The starting design is an antibody Fv modelled against a RelE/ParE family toxin from a type II toxin-antitoxin system of Enterobacterales.

Target: MACYKLTEDAREDLREIKGFSLKQFGGLVARDYLAGMRVTLQHLAEMPHMGTDEAEDLLPGVWSFPYMSHAIYYRVVTEGITVIGIIHQSRLPRRLLNRER

Starting design: VH: EVQLQESGPSLVKPSQTLSLTCSVTGDSITDDLWSWIRKFPGNKLEYMGYINDNGQTDYHPSLKSRISITRDTSKNQYYLQLNSVTTEDTATYYCARFLQDYWGQGTSVTVSS VL: DIVLTQSPATLSVTPGDSVSLSCRASQSVYDDLHWYQQKSHESPRLLIKYADELESGIPSRFSGSGSGTDFTLSINSVETEDFGMYFCQQDEDYISTFGGGTKLEIK

Co-folded model of the target and the binder:
Amino acid sequence: MACYKLTEDAREDLREIKGFSLKQFGGLVARDYLAGMRVTLQHLAEMPHMGTDEAEDLLPGVWSFPYMSHAIYYRVVTEGITVIGIIHQSRLPRRLLNRER
Amino acid sequence: EVQLQESGPSLVKPSQTLSLTCSVTGDSITDDLWSWIRKFPGNKLEYMGYINDNGQTDYHPSLKSRISITRDTSKNQYYLQLNSVTTEDTATYYCARFLQDYWGQGTSVTVSS
Amino acid sequence: DIVLTQSPATLSVTPGDSVSLSCRASQSVYDDLHWYQQKSHESPRLLIKYADELESGIPSRFSGSGSGTDFTLSINSVETEDFGMYFCQQDEDYISTFGGGTKLEIK
């Protein structure tokens, strides 16, 4: 069964997204946003190449996929995907350049 | 450095409204989630609800019909109001900051005739 | 409600023993699981956040592990000040819940 894994940096990205959503929009909105995110991550694990290949614009081996106000950045692996970042669409993805594979 | 302190009555009669105040120093109540939690006799903890940056609230479903959490940002205080109390509301009440990394000292409230 | 089941309810040990406390969730809470200690006449104290992150100022003999539904708090070489109640808390759902607690007591 295909699955997704999160790097430590991606786990922190999710925690920040949840915290912001709770503080600005409340618990129901935050729960629904994160639930949709997790469903999207599972779909990407099952169909890794439905995203956009970022090799030329960012890093070799990195793919992206939009979810609501964020872009999910991931690598394709044998058993699914490894998520390396979940970045708000208004921010530059250069933050990924300093992250672990 | 962040401090929370509960204040209010220690004894409330059944059917009355329990009103508690949390006074916060060392942080602004407009910057985080501020919660009320209670501990029943027998060491059971219950998360009652919170108020967020924008003054939005979410409450435990079992309390939703009789709980209100409000705030006064000019006093840096937030409040618990619990209507129609019964002896089952006897507990120690705590205020706490998001992730519950800072807790008040707790205030013991008994509901009794 | 997400139910958190802590076991054992009571754990009797001698200082110096190493112990593990269990918390099981009724559905996945991912890593949104936190551990607290509460001694008599004190407020709860956060020990571990997000399953495995040691809170600042907490002794390194405490550690956490797990994800999803199964979580463990470990205390390596229990000290006399460690006796008391231990609670797990999830905040994956919009209203948080706590486990029923494990009492750590001297044998």

Binder residues are marked HC (heavy chain) or LC (light chain), and unmarked residues belong to the target. Numbering is sequential along each chain. The heavy chain sits over the target's Leu22 to Gly27 stretch, where one helix turns into the next. The light chain sets acidic side chains against Arg11, Arg15, Lys18, Arg31 and Arg38.

Every structure and binding change here is computed, not measured. Each mutant is made from and compared with the incumbent, the best design so far.

## Mutant 1: LC Asp31Glu

LC Asp31 forms salt bridges with Arg11 and Arg15. What does a longer acid do?

Prediction: The edit is computed to be neutral, and the incumbent stays. Glutamate keeps the bridges and packs against Arg11, while LC Tyr94 loses contact with Leu28. Either acid seems able to supply the charge.

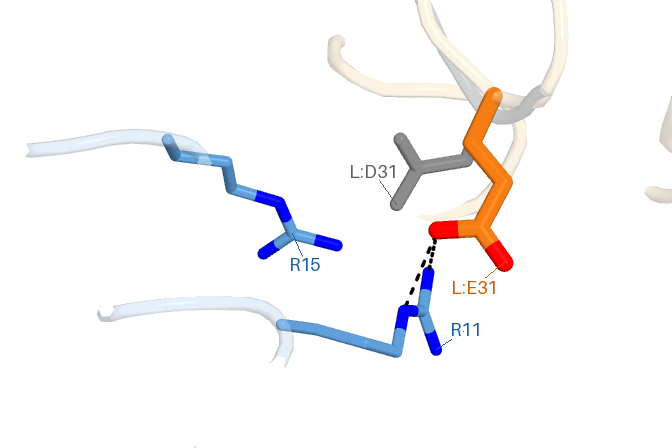
LC Asp31Glu beside target Arg11 and Arg15, with the old side chain gray, the new one orange and target residues blue. Throughout, dashed lines are the polar contacts of just the one model drawn; the text follows the consensus of the predictions, so the two can differ.

## Mutant 2: LC Tyr30Gly

LC Tyr30 rests against Arg38. What happens without its side chain?

Prediction: This mutant is predicted to bind worse and is dropped. Glycine makes no lasting contact, suggesting that the ring provides a useful surface for the arginine to lie on.

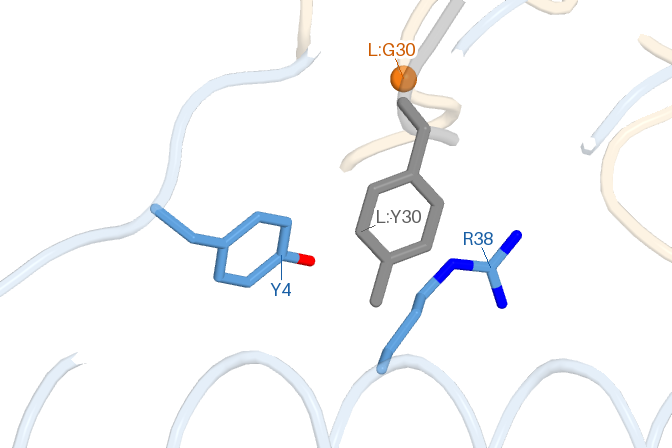
LC Tyr30Gly with target Tyr4 and Arg38.

## Mutant 3: HC Asp32Ser + LC Tyr30Leu + LC Asp32Glu

HC Asp32 pairs with Lys23, LC Tyr30 lies against Arg38, and LC Asp32 pairs with Lys18. How does changing them together play out?

Prediction: The combination is computed to be strongly unfavorable and is discarded. Leucine still meets Arg38 and glutamate still bridges to Lys18, but serine only grazes Lys23. The lost salt bridge may contribute, though no edit can be blamed individually.

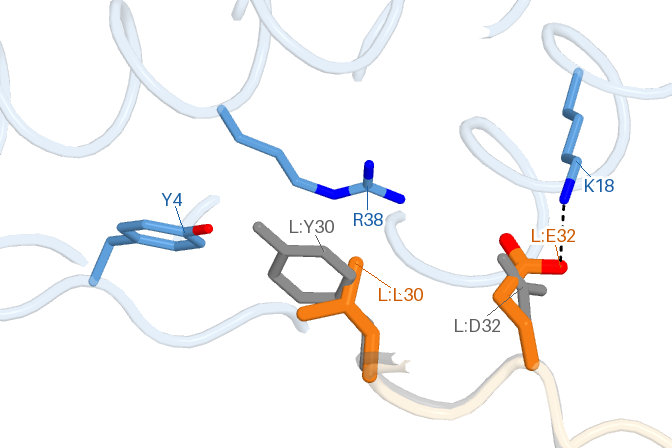
LC Asp32Glu + LC Tyr30Leu with target Tyr4, Lys18 and Arg38.

## Mutant 4: HC Asp31Gly + HC Asp53Gly + LC Tyr30Ser

HC Asp31 hardly reaches Lys23. HC Asp53 packs against that lysine, shares a backbone hydrogen bond with it and also bonds to Gln24, while LC Tyr30 touches Arg38. What if all three shrink?

Prediction: Binding is predicted to be worse, so the incumbent stands. The glycines only brush Lys23 and serine lets go of Arg38, although HC Gln56 gains a bond to the Gly26 backbone. The losses at HC 53 or LC 30 could be responsible.

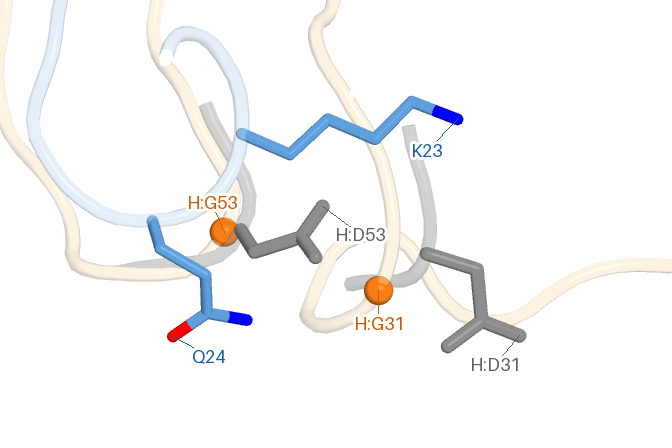
HC Asp53Gly + HC Asp31Gly with target Lys23 and Gln24.

## Mutant 5: LC Tyr30Ser

How does serine fare on its own in place of the ring that touches Arg38?

Prediction: The edit is predicted to be harmful and is not kept. Like glycine, serine holds no steady contact, so it is probably too short. This edit could account for the previous mutant's setback.

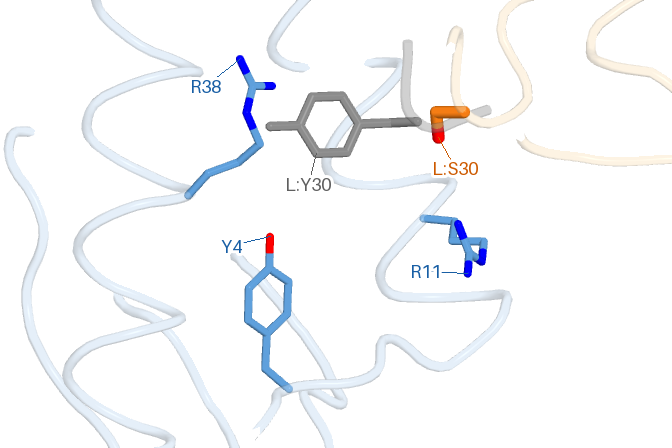
LC Tyr30Ser with target Tyr4, Arg11 and Arg38.

## Mutant 6: HC Asp53Tyr

HC Asp53 lies against Lys23 and hydrogen bonds to its backbone and to Gln24. What does an aromatic ring do here?

Prediction: The swap is computed to be unfavorable, leaving the incumbent in place. Tyrosine preserves the Lys23 contacts but trades the Gln24 hydrogen bond for packing, apparently a poor exchange beside a polar amide.

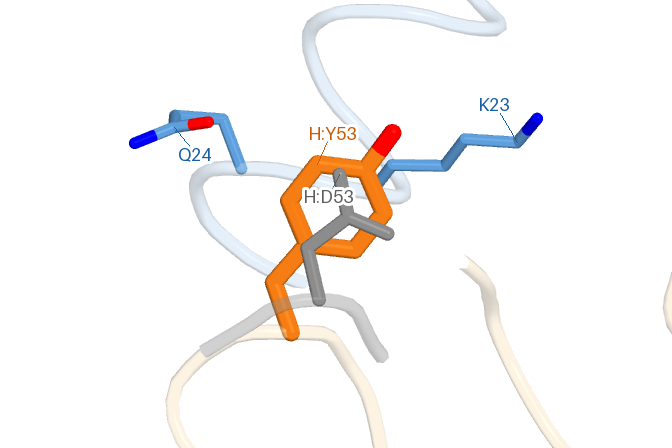
HC Asp53Tyr with target Lys23 and Gln24.

## Mutant 7: HC Asp58Trp + LC Asp91Trp + LC Tyr94Asp

HC Asp58 bonds to the Gly27 backbone, LC Asp91 holds Lys18 by a salt bridge and a backbone hydrogen bond, and LC Tyr94 covers Gly27, Leu28 and Arg31. What comes of redistributing acids and rings?

Prediction: Together the edits are predicted to be harmless, but bring no gain and are not adopted. HC Trp58 has no stable contact. LC Trp91 keeps the backbone bond, loses the bridge and reaches Leu22. LC Asp94 retains the packing and adds a salt bridge to Arg31, while HC Phe98 picks up Gly19 and Lys23. Gains and losses plausibly cancel.

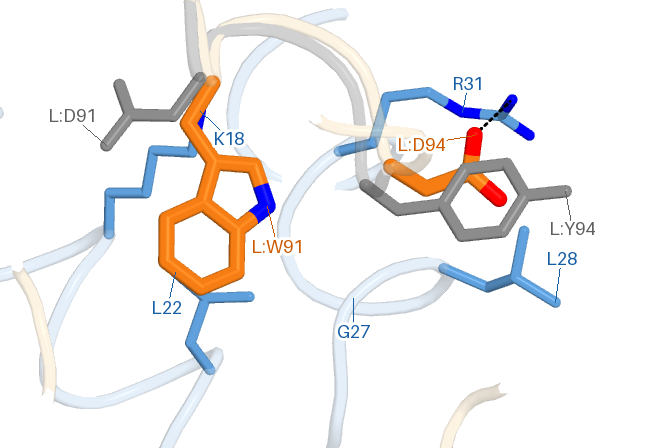
LC Tyr94Asp + LC Asp91Trp with target Lys18, Leu22, Gly27, Leu28 and Arg31.

## Mutant 8: HC Asp58Trp

What if only HC Asp58, with its bond to the Gly27 backbone, becomes tryptophan?

Prediction: Alone, this edit is predicted to be harmful, and it is dropped. Tryptophan finds no steady partner, and HC Gln56 stops packing against Phe25. The light chain edits in mutant 7 probably offset this cost between them.

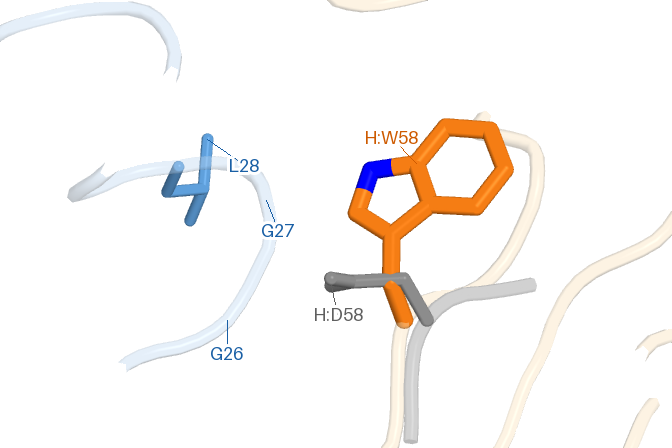
HC Asp58Trp with target Gly26, Gly27 and Leu28.

## Mutant 9: HC Leu33Gln + LC Asp31Thr + LC Glu53Lys

HC Leu33 touches Leu22, and LC Asp31 bridges to Arg11 and Arg15. LC Glu53 also pairs with Arg15 but sits near the like-charged Glu12. How does shifting polarity and charge affect the design?

Prediction: The mutant is predicted to bind far worse and is rejected. It cannot be placed reliably on the target, so its contacts are unknown. Removing acids near arginines and putting a polar group against Leu22 are both plausible causes.

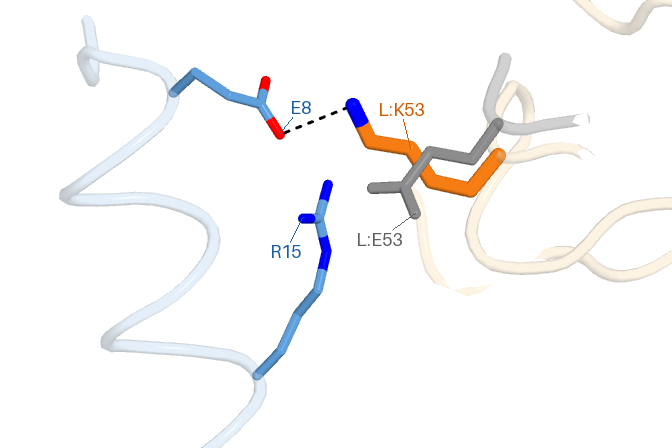
LC Glu53Lys with target Glu8 and Arg15.

## Mutant 10: HC Leu33Tyr

HC Leu33 makes a hydrophobic contact with Leu22. How does a larger side chain do?

Prediction: Tyrosine is computed to be highly unfavorable, and leucine stays. The ring still meets Leu22, but HC Asp53 loses its hydrogen bonds to Lys23 and Gln24. The added bulk may push the neighboring loop off the target.

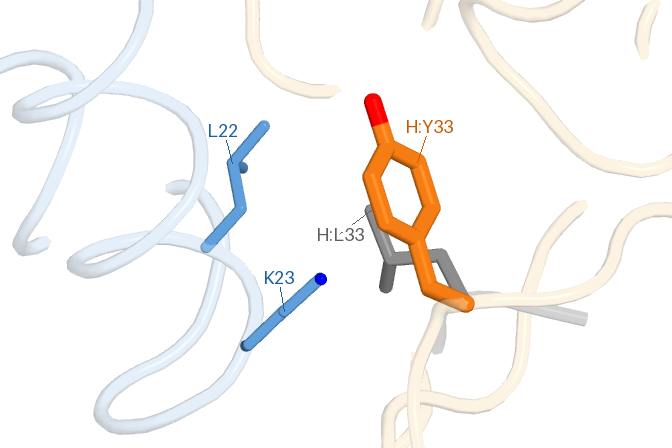
HC Leu33Tyr with target Leu22 and Lys23.

## Mutant 11: HC Leu33Val

And what if the leucine facing Leu22 becomes the smaller valine?

Prediction: This mutant is predicted to bind better and becomes the incumbent. Valine contacts both Leu22 and Lys23, and HC Tyr50 now reaches Leu22, although LC Tyr94 slips off Arg31. A compact hydrophobic residue probably lets the heavy chain settle closer.

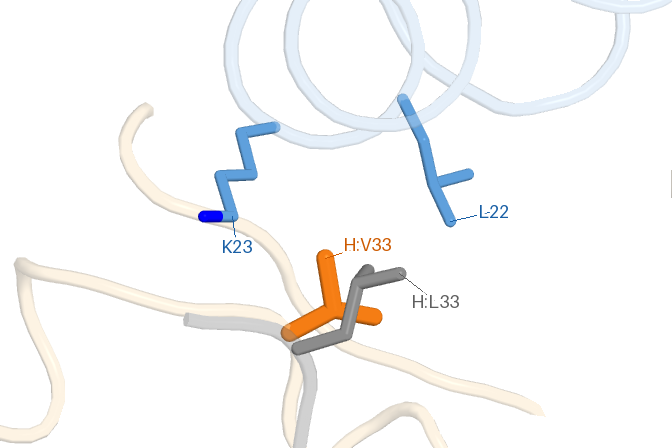
HC Leu33Val with target Leu22 and Lys23.

## Mutant 12: LC Glu92Trp

LC Glu92 pairs with Arg38 in the starting design, but in the incumbent it only skims Lys18, Arg31 and Arg38. What does tryptophan make of this position?

Prediction: The edit is predicted to be helpful and joins HC Val33 in the incumbent. Tryptophan lies on Leu34 and Ala35, and LC Asp31 switches a salt bridge from Arg15 to Arg38. Covering a nonpolar patch seems worth more than a loosely engaged charge.

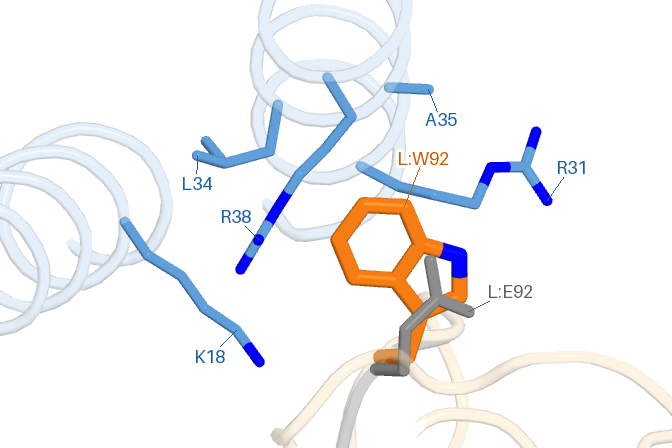
LC Glu92Trp with target Lys18, Arg31, Leu34, Ala35 and Arg38.

## Mutant 13: HC Val33Trp

HC Val33 sits against Leu22 and Lys23. How does tryptophan fare here?

Prediction: Binding is predicted to be far worse, so valine remains. No trustworthy arrangement of the complex emerges. Taken with the tyrosine result, this suggests too little room for an aromatic ring.

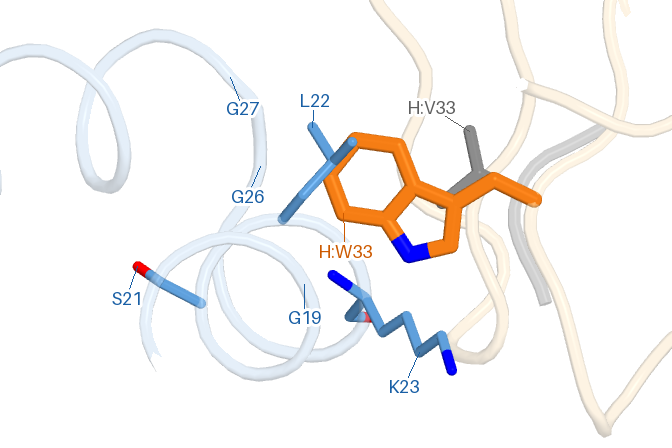
HC Val33Trp laid onto the incumbent's pose, with target Gly19, Ser21, Leu22, Lys23, Gly26 and Gly27.

## Mutant 14: HC Gln56Ala

HC Gln56 leans on Phe25 and hydrogen bonds to its backbone. What follows from trimming it to a methyl group?

Prediction: The trim is computed to be unfavorable and is not carried forward. Alanine makes no sustained contact, presumably because it lacks glutamine's reach.

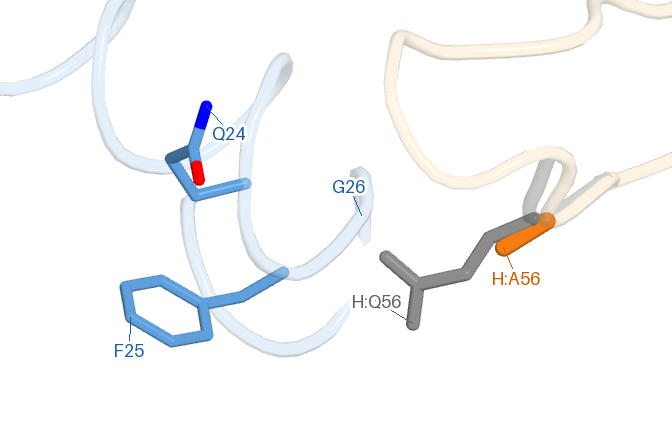
HC Gln56Ala with target Gln24, Phe25 and Gly26.

## Mutant 15: HC Asp31Tyr

HC Asp31 makes only glancing contact with Lys23. What does tyrosine change?

Prediction: Predicted binding is about the same, and the incumbent stays. The ring does not engage the target, so this position probably lies at a tolerant edge of the interface.

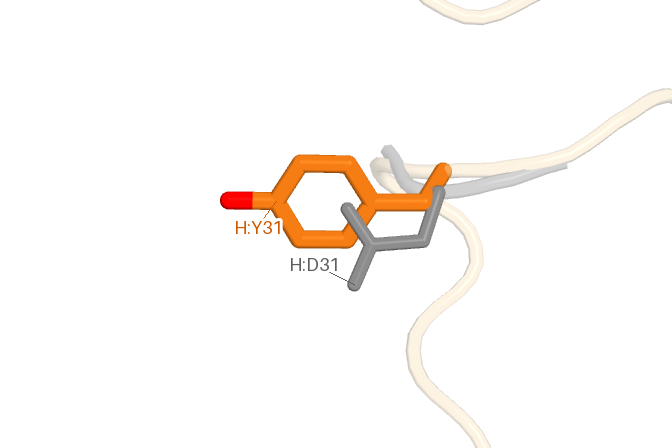
HC Asp31Tyr, with no target residue close enough to be drawn.

## Mutant 16: HC Tyr50Lys + HC Asn52Gly + HC Asp53Gly

HC Tyr50 touches Leu22 and bonds to the Gly27 backbone. HC Asn52 bonds to the backbones of Leu22 and Lys23, HC Asp53 bonds to Lys23 and Gln24, and both pack against Lys23. What happens when this stretch is rewritten?

Prediction: The set is predicted to be harmless but does not displace the incumbent. Of those contacts, only the backbone bond from HC 53 to Lys23 stays firm, and HC Gln56 also loses its bond to Phe25. New hydrogen bonds may compensate: HC Asp31 to Lys23, and HC Asn54 to Lys23 and Gln24.

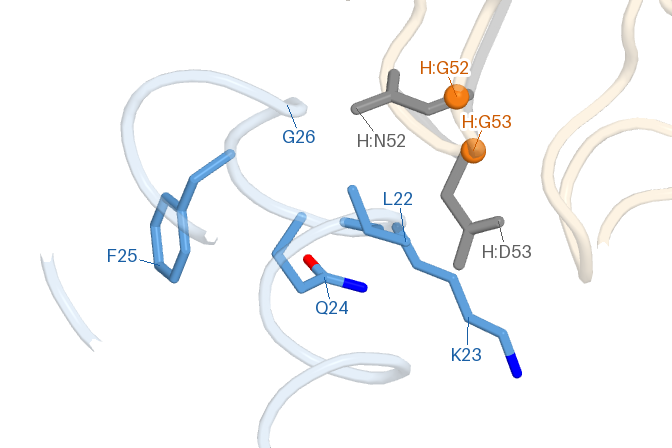
HC Asn52Gly + HC Asp53Gly with target Leu22 through Gly26.

## Mutant 17: LC Tyr50Arg

LC Tyr50 lies against Arg15 and makes a backbone hydrogen bond to Arg11. What does a positive charge do here?

Prediction: The edit is computed to be neutral and is left behind. Arginine keeps the same contacts, while LC Glu53 moves its salt bridge from Arg15 to Arg11. Nearby binder acids may soften the expected repulsion.

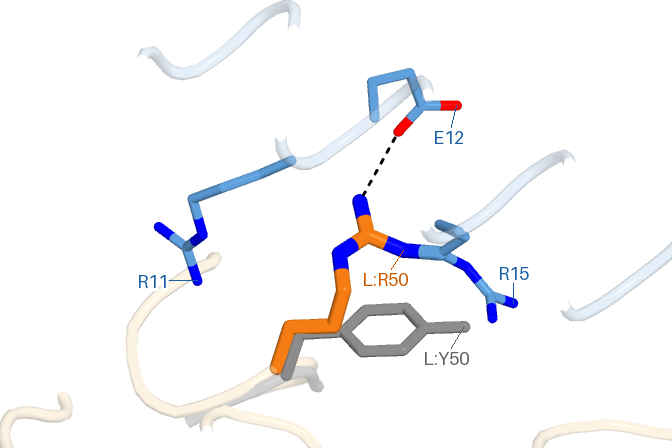
LC Tyr50Arg with target Arg11, Glu12 and Arg15.

## Mutant 18: HC Asp53Gln + HC Asn54Arg + HC Phe98Arg

HC Asp53 engages Lys23 and Gln24, HC Asn54 bonds to the Gln24 backbone, and HC Phe98 touches Leu22. How do long, polar replacements fare?

Prediction: The combination is computed to be favorable and becomes the incumbent. HC Gln53 preserves the aspartate's contacts, HC Arg54 packs against Gln24, and HC Arg98 still meets Leu22. HC Leu99 gains contact with Gly19 and Lys23, and HC Asp31 adds a backbone bond to Lys23, though HC Gln56 loses its bond to Phe25. A closer fit around the helix end may explain the gain, but no single edit can take the credit.

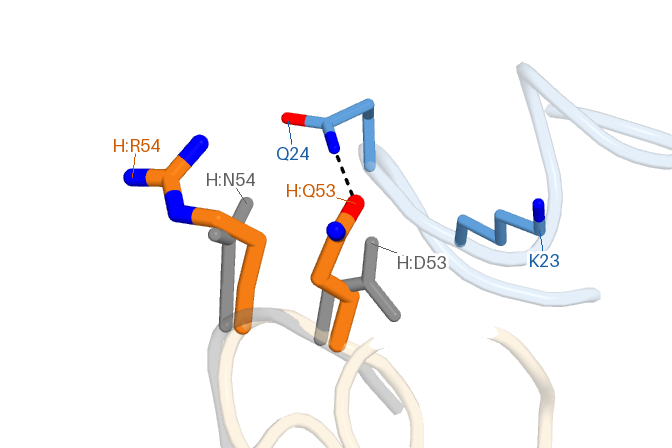
HC Asp53Gln + HC Asn54Arg with target Lys23 and Gln24.

## What this target wants

The best design overall is mutant 18, carrying HC Leu33Val + HC Asp53Gln + HC Asn54Arg + HC Phe98Arg + LC Glu92Trp. It is predicted to bind far better than the start, with a confidently modelled interface.

Final design: VH: EVQLQESGPSLVKPSQTLSLTCSVTGDSITDDVWSWIRKFPGNKLEYMGYINQRGQTDYHPSLKSRISITRDTSKNQYYLQLNSVTTEDTATYYCARRLQDYWGQGTSVTVSS VL: DIVLTQSPATLSVTPGDSVSLSCRASQSVYDDLHWYQQKSHESPRLLIKYADELESGIPSRFSGSGSGTDFTLSINSVETEDFGMYFCQQDWDYISTFGGGTKLEIK

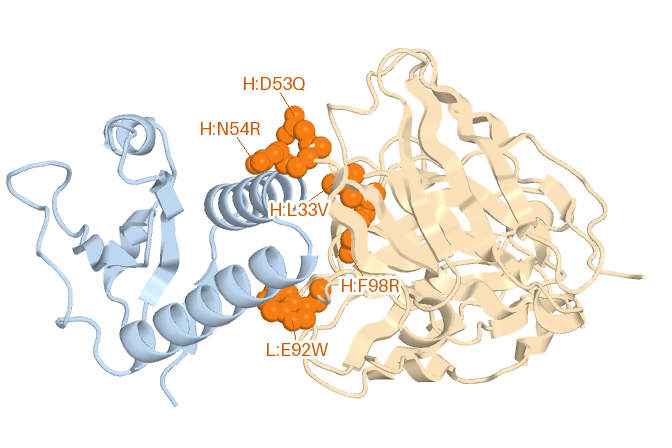
The whole final complex, with the target pale blue, the binder pale orange and side chains that differ from the start as orange spheres.

The predictions favor a light chain that meets the basic helices with acids: LC 31, 32, 52, 53, 91 and 93 pair with Arg11, Arg15, Lys18, Arg31 and Arg38, though not every bridge is shown to be essential. They also favor broad packing surfaces, with tyrosine at LC 30 against Arg38 and tryptophan at LC 92 over Leu34 and Ala35.

On the heavy chain, they favor a small hydrophobic residue at HC 33 against Leu22 and Lys23, a side chain long enough to reach Phe25 at HC 56, and aspartate over tryptophan at HC 58. Hydrogen bonds from HC 52 to 54 help hold Lys23 and Gln24, and more than one arrangement appears to serve.

The changes to avoid, by these predictions, are aromatic bulk at HC 33 or HC 53, very short side chains at LC 30 or HC 56 and, less certainly, removing several acids that face the target's arginines at once.